# Mutating a nanobody against a HicA family toxin

The surface covered by this nanobody was a mixed one: a hydrophobic patch around a proline and a tyrosine, with arginines and acidic residues nearby. It belonged to a bacterial HicA family toxin, from a type II toxin-antitoxin system. Every structure and binding effect here was computed rather than measured.

The target sequence: MPPRLPRDISGEDFVRLLRPYGFRLVRQHGSHIRLTAVIDGVERHVTVPRHSGLRVGTLSSIVQQVAGYLGVERDALIDELIG

The starting nanobody: DVQLVESGGGLVQAGGSLRVSCAASGRTSDVNGMGWFRQAPGKEREFVAAILLDIGKTYYADSVKGRFTISRDSAKNTVYLQMNSLKPEDTAVYYCAALKLGLKSRLYKAEKYDYWGQGTQVTVSS

Structure prediction before any mutation:
Amino acid sequence: MPPRLPRDISGEDFVRLLRPYGFRLVRQHGSHIRLTAVIDGVERHVTVPRHSGLRVGTLSSIVQQVAGYLGVERDALIDELIG
Amino acid sequence: DVQLVESGGGLVQAGGSLRVSCAASGRTSDVNGMGWFRQAPGKEREFVAAILLDIGKTYYADSVKGRFTISRDSAKNTVYLQMNSLKPEDTAVYYCAALKLGLKSRLYKAEKYDYWGQGTQVTVSS
């Protein structure tokens, strides 16, 4: 069964789910949180909206970006994040 | 960089319990996962358990599920392995290890861990 993205997860909660991959807050830019991680020696950036409920489309786009950085399939990453 | 020190090993009767600990120091903010491996005489080092420090998600080898529990302290600098219903085949040197990249596919693979302790002996007598 393909994994489903959580509905209405906050930006802050989603940021927490990315911490195992080394993503840490670098700065806040008004309505956005900028994260940086070093993955296999390469610095990677992701921006997460700072509000109480992320739309599934926005969350899906960020997950795709992170999956690319990690070298894993999007669905595998979703399963790891929610499973 | 990061130093890992195990403690709490010892001799215990079969069916008994033992808790081993691993204290991390140094640049611990770089550590996102911690785990336990074990090595019995004449055998290869094998995965026992792991935890993702920030979110608390845990993983276990099939051979220890239901008997062992990995946990962490509130400061997330120390992890514990509570070992219940111990068997003679659990006899091994238990090694603490730490990961920078807490990706599930890496948690089971000893060669992916970035830091290692010196190990603590656990002996289970029949």
């Amino acid at each position: 069964m393909p994994p489903r993205l959580p509905r209405d997860i906050s930006g802050e909660d989603f940021v927490r789910l990315l911490r195992p991959y080394g993503f840490r807050l670098v700065r806040q830019h008004g309505s956005h949180i900028r994260l940086t991680a070093v993955i296999d020696g390469v610095e990677r950036h992701v921006t997460v909206p700072r509000h109480s409920g992320l739309r599934v489309g926005t969350l899906s786009s960020i997950v795709q970006q992170v999956a690319g950085y990690l070298g894993v399939e999007r669905d595998a990453l979703i399963d790891e994040l929610i499973g | 960089d990061v130093q890992l020190v195990e403690s709490g090993g010892g001799l215990v009767q079969a069916g008994g319990s033992l808790r081993v600990s691993c204290a991390a120091s140094g640049r611990t903010s770089d550590v996102n996962g911690m785990g336990w491996f074990r090595q019995a005489p004449g055998k290869e080092r094998e995965f026992v358990a792991a935890i993702l420090l920030d979110i608390g998600k845990t993983y276990y080898a099939d051979s220890v599920k239901g008997r062992f529990t990995i946990s962490r302290d509130s400061a997330k600098n120390t992890v514990y392995l509570q070992m219940n219903s111990l068997k003679p085949e659990d006899t091994a040197v238990y090694y603490c290890a730490a990961l920078k990249l807490g990706l599930k596919s890496r948690l089971y693979k000893a060669e992916k861990y970035d830091y290692w302790g010196q190990g603590t002996q656990v002996t289970v007598s029949s």

Numbering ran sequentially along each chain, with no antibody scheme. In the nanobody's CDR1, S29 and N32 hydrogen-bonded to target R24. CDR2 lay against target R16, R19 and P20 and reached G83, while CDR3 met target P20, Y21, D40, L70, V72 and E80. Each variant was made from the running best, beginning with this design.

## L101→I

The L101→I variant's predicted affinity for the target increased. In CDR3, the leucine had rested against target Y21 and L70, and isoleucine kept only Y21. Branching closer to the backbone may have suited the loop's shape, but the contacts alone did not explain the gain. This variant became the running best.

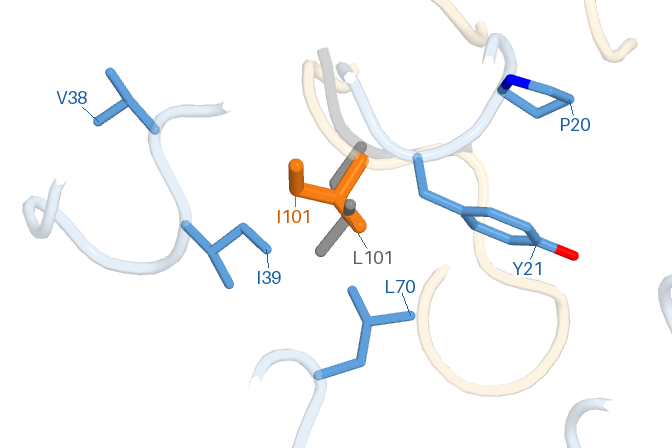
L101→I near target Y21, I39 and L70, with the old side chain gray, the new one orange and target residues blue. Throughout, dashed lines are the polar contacts of just the one model drawn; only those that persist from model to model count as bonds in the text.

## N32→D/G102→N

The N32→D/G102→N variant, built from that new running best, was predicted to be by far the weaker binder. Binder N32 had touched target P20 and hydrogen-bonded to R24, while binder G102 had made a backbone-to-backbone hydrogen bond with P20. The variant could not be placed reliably on the target. Glycine permits backbone angles that other residues resist, so its loss was a plausible cause, but the two mutations were not separated.

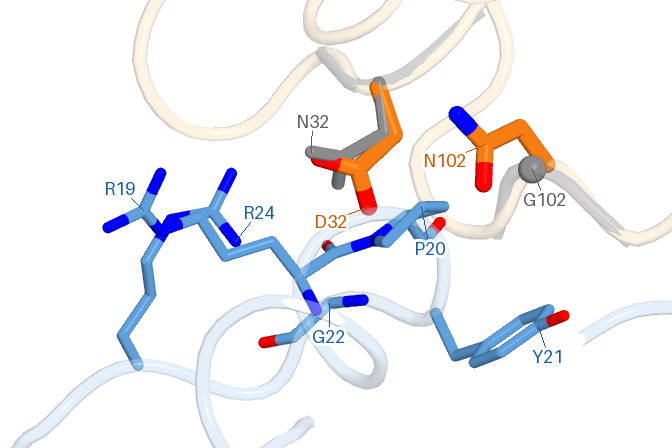
N32→D/G102→N laid onto the earlier design's pose, near target P20, Y21 and R24.

## N32→K/L103→I

Binding after N32→K/L103→I was predicted to be reduced. Lysine stayed against target P20 but lost the hydrogen bond to R24, a fellow positive residue that may have repelled it. At binder position 103, isoleucine kept target Y21 and V72 and traded L70 for E80. Elsewhere, the losses included a salt bridge that the running best made between binder D54 and target R19. New contacts, such as binder I101 with target I39, apparently did not compensate.

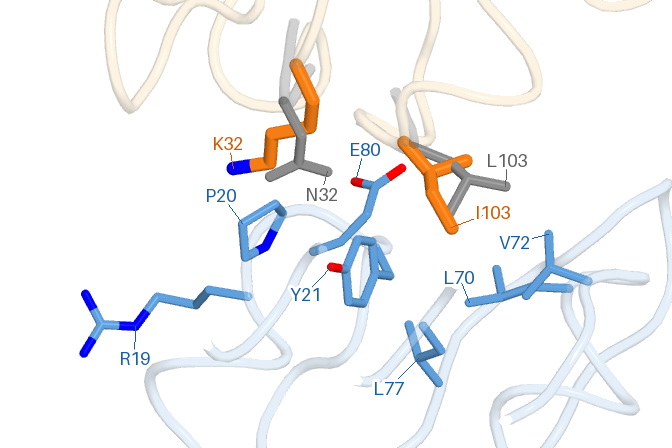
N32→K/L103→I with target P20, Y21, L70, V72 and E80.

## S29→N/L103→Y

The S29→N/L103→Y variant's computed affinity decreased sharply, and no dependable binding arrangement emerged. Binder S29 had bonded to target R24 through its backbone, which asparagine could in principle also do. Binder L103 had nestled among target Y21, L70 and V72. That made the bulky tyrosine the likelier culprit, although this pair alone could not establish it.

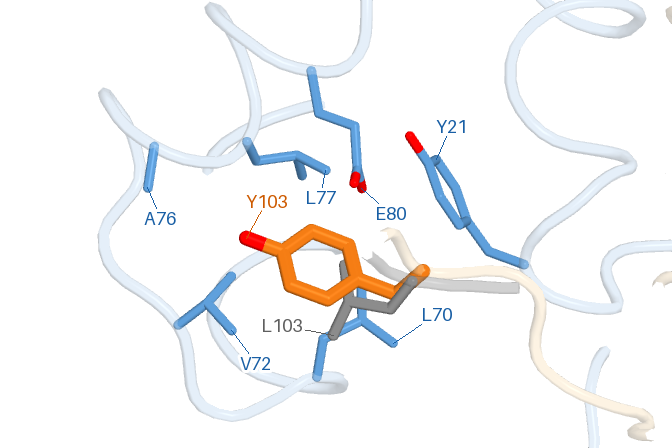
The L103→Y mutation among target Y21, L70, V72 and E80.

## D54→I

The D54→I variant was modelled as a much weaker binder than the running best. In CDR2, the aspartate had both lain against target R19 and formed a salt bridge with it. With isoleucine, the nanobody found no convincing position. A hydrocarbon side chain cannot pair with arginine's charge, which probably contributed to the loss.

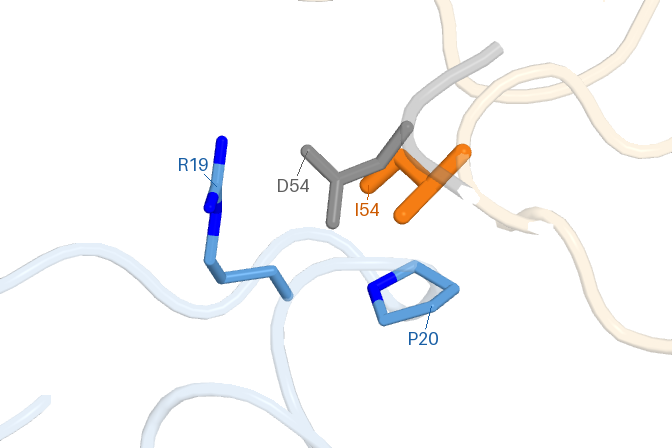
D54→I beside target R19 and P20.

## S29→R

Predicted binding after S29→R was essentially unchanged. The serine's backbone hydrogen bond to target R24 disappeared, and the arginine only grazed that residue. The bond therefore seemed dispensable, but with nothing gained, the running best still carried L101→I alone.

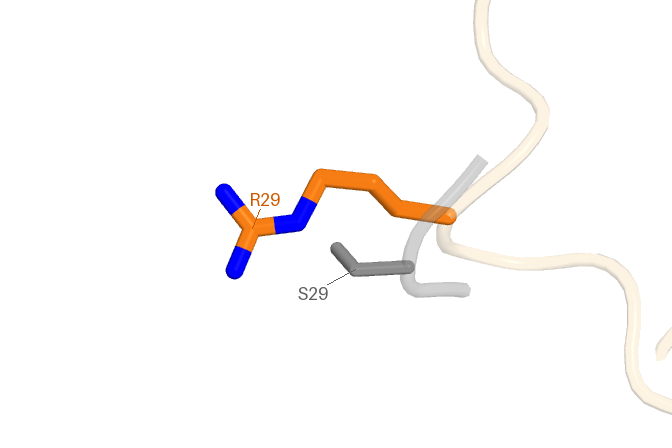
S29→R, with no target residue close enough to be drawn.

## K104→L

The K104→L variant's expected affinity decreased. Like the lysine before it, this CDR3 leucine leaned on target E80 and hydrogen-bonded to it through the binder's backbone, so the contacts offered no explanation. One possibility was that a positive charge near the glutamate helped even without a salt bridge.

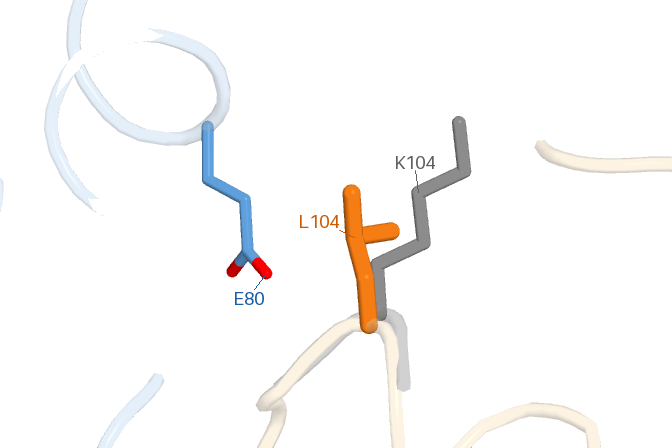
K104→L next to target E80.

## L103→F

Made from the same running best, the L103→F variant was by far the weaker binder in the prediction. Leucine had fitted against target Y21, L70 and V72, whereas phenylalanine left the complex without a trustworthy structure. Here an aromatic ring was tested on its own, and the result echoed the earlier tyrosine variant. Being hydrophobic was apparently not enough, since the site seemed to restrict size and shape too.

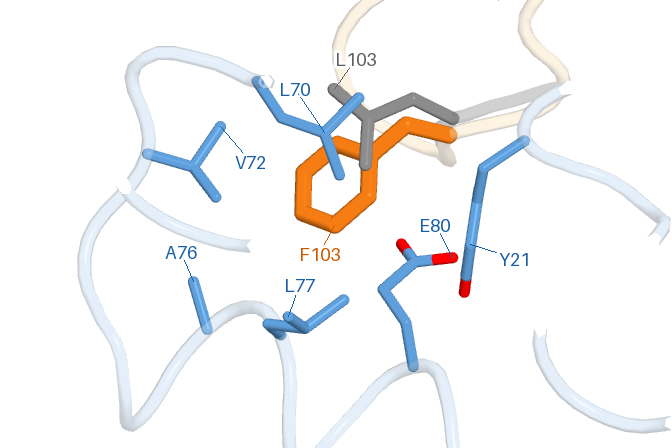
L103→F among target Y21, L70, V72 and L77.

## G102→R

Binding after G102→R was computed to be reduced. Arginine preserved the backbone bond to target P20, pressed against that proline, and added hydrogen bonds to target Y21 and the backbone of E80. Salt bridges also appeared from binder D30 to target R24 and from binder K112 to target D40. However, binder N32 lost its bond to target R24, and binder D54 its salt bridge to target R19. The long side chain may have shifted the nanobody off interactions worth more than the new ones.

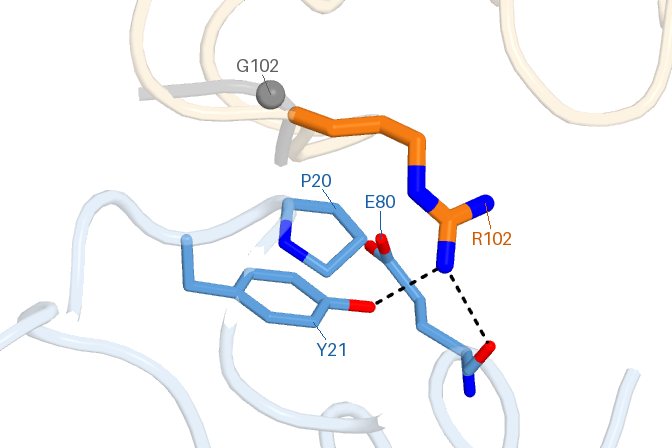
G102→R with target P20, Y21 and E80.

## S29→W

The S29→W variant's modelled affinity decreased. Like arginine, tryptophan gave up the backbone bond to target R24 and hardly reached that residue. This time, though, binder L103 also lost contact with target V72. Since the arginine had been tolerated, a wider disturbance from the large ring seemed a better explanation than the missing bond.

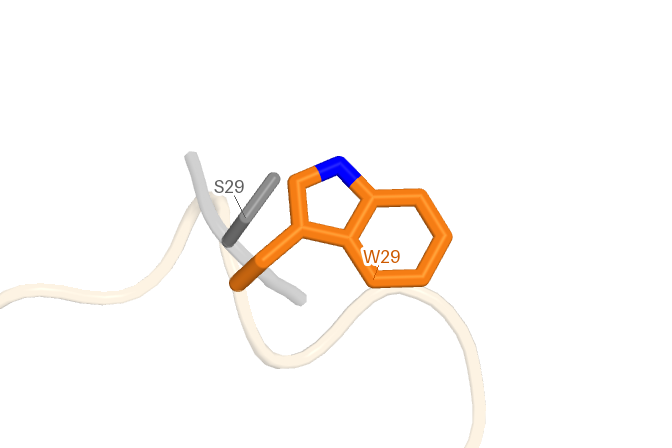
S29→W, with no target residue within drawing distance.

## L103→V/K104→R

The L103→V/K104→R variant was predicted to be a stronger binder than the running best. The smaller valine held on to target Y21 and L70 while releasing V72, and arginine retained both the backbone bond and the packing with target E80. Binder I101 gained a contact with target I39, and binder S29 lost its bond to target R24. CDR3 may have settled more comfortably, though neither mutation could be credited alone. Both joined L101→I in the new running best.

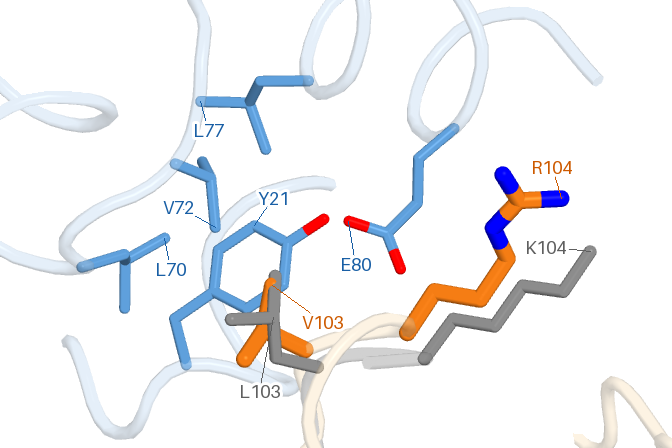
L103→V/K104→R with target Y21, L70, V72 and E80.

## R104→H

Predicted binding after R104→H was greatly reduced. Histidine made the same contacts with target E80, but CDR2 loosened: binder L52 and I55 came away from target P20, and binder D54 no longer packed against target R19. Histidine is shorter than arginine and mostly uncharged at neutral pH. Together with the leucine result, this suggested a preference for a long, positive side chain.

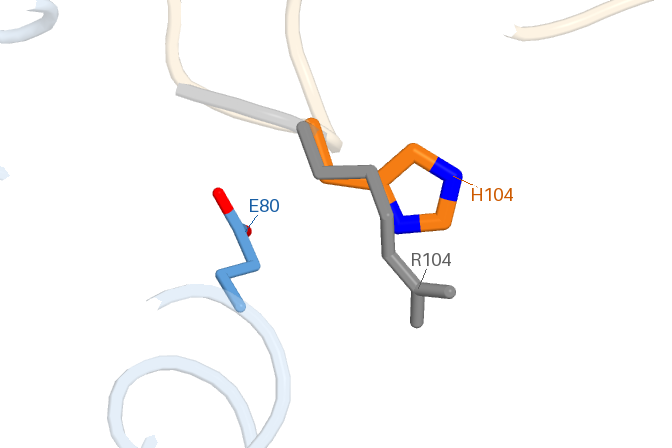
R104→H beside target E80.

## I101→L/R104→L

The I101→L/R104→L variant's computed affinity fell steeply, and its placement on the target was uncertain. Binder I101 had touched target Y21 and I39, and binder R104 had engaged target E80. Leucine had already been the less favorable choice at each position separately, so both mutations plausibly contributed.

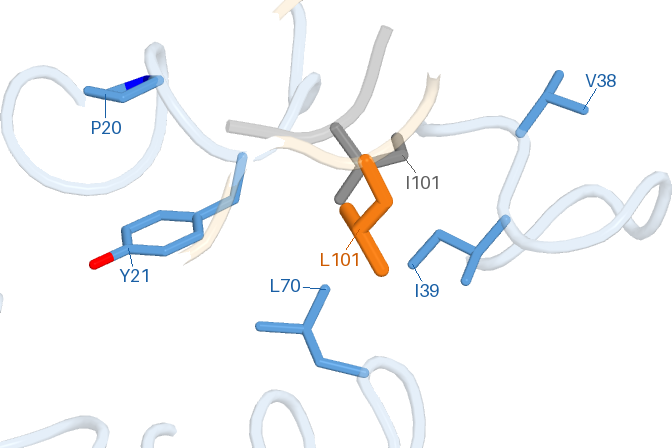
The I101→L mutation near target Y21, I39 and L70.

## D54→W

Set against the running best, the D54→W variant was expected to bind far more weakly. Tryptophan still lay against target R19 but could not form the salt bridge. Binder L52 lost target P20 and binder I101 lost target I39, although binder S29 regained its bond to target R24. As with isoleucine, hydrophobic bulk seemed a poor substitute for the aspartate's charge.

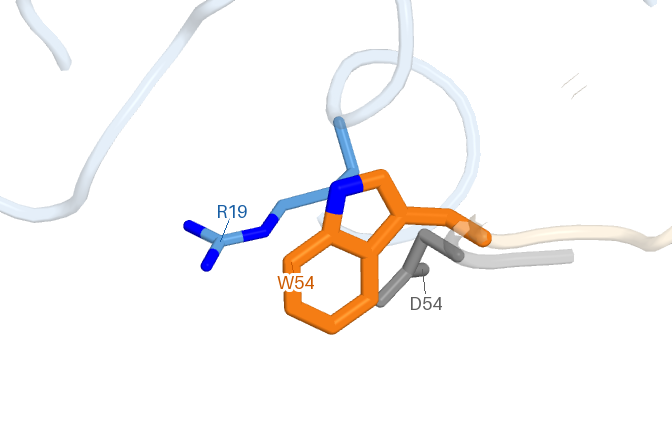
D54→W next to target R19.

## G102→Y/S105→P

Binding after G102→Y/S105→P was much reduced in the prediction, which gave no reliable complex. Binder G102 had supplied the backbone bond to target P20, while binder S105 had only brushed target V72. Tyrosine adds bulk and proline constrains the backbone, so either could have distorted CDR3.

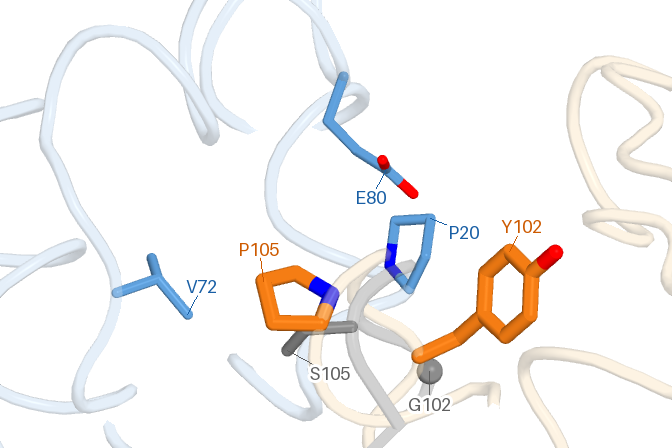
G102→Y/S105→P with target P20, V72 and E80.

## G102→D/S105→A

The G102→D/S105→A variant's predicted affinity decreased greatly. No well-defined complex remained in which to look for the backbone bond to target P20 or the light touch on target V72. Alanine was a modest change, whereas aspartate replaced glycine and may have brought negative charge near target E80. Suspicion fell mainly on binder position 102, though the alanine was never tested alone.

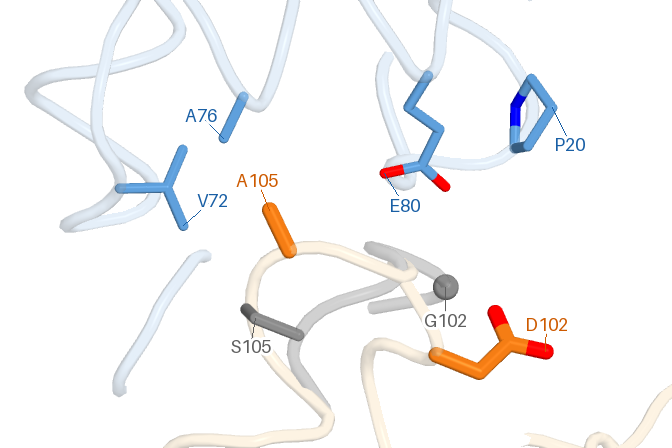
G102→D/S105→A with target P20, V72, A76 and E80.

## L101→I/L103→V/K104→R

The best design overall carried L101→I/L103→V/K104→R. It was predicted to bind far better than the starting nanobody, with moderate confidence in the modelled interface.

The final sequence: DVQLVESGGGLVQAGGSLRVSCAASGRTSDVNGMGWFRQAPGKEREFVAAILLDIGKTYYADSVKGRFTISRDSAKNTVYLQMNSLKPEDTAVYYCAALKIGVRSRLYKAEKYDYWGQGTQVTVSS

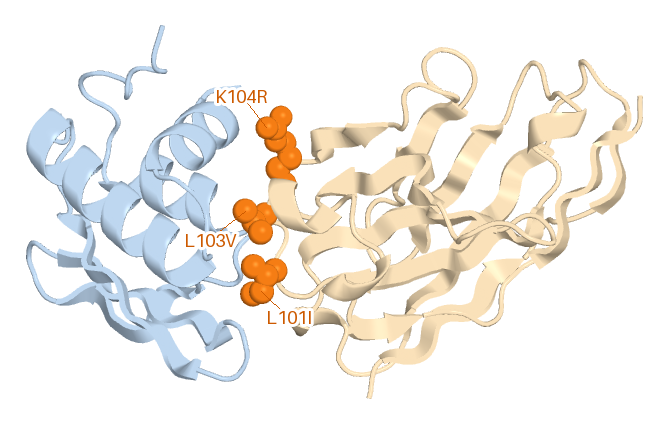
The whole final complex, with the target pale blue, the binder pale orange and the side chains of L101→I/L103→V/K104→R as orange spheres.

So what did this target want from a binder? On the hydrophobic patch, the predictions favored compact, branched side chains: binder I101 against target Y21 and I39, and binder V103, introduced together with R104, against target Y21 and L70. Between them they favored glycine at 102, with its backbone bonded to target P20. Every variant that replaced this glycine fared worse, even one that added contacts.

Around that patch, the predictions favored complementary charge, with binder D54 at target R19 and a long, positive residue at 104 beside target E80. Binder N32 was best left bonding to target R24, though it was only ever changed alongside another residue. Binder L52 and I55 on target P20, binder K57 on the backbone of target G83, and the salt bridge from binder R106 to target D40 completed the interface but were never varied.

The changes to avoid, by these predictions, were aromatic rings at binder position 103, added side chains at 102, hydrophobic replacements at 54, leucine or histidine at 104, and tryptophan at the otherwise peripheral position 29.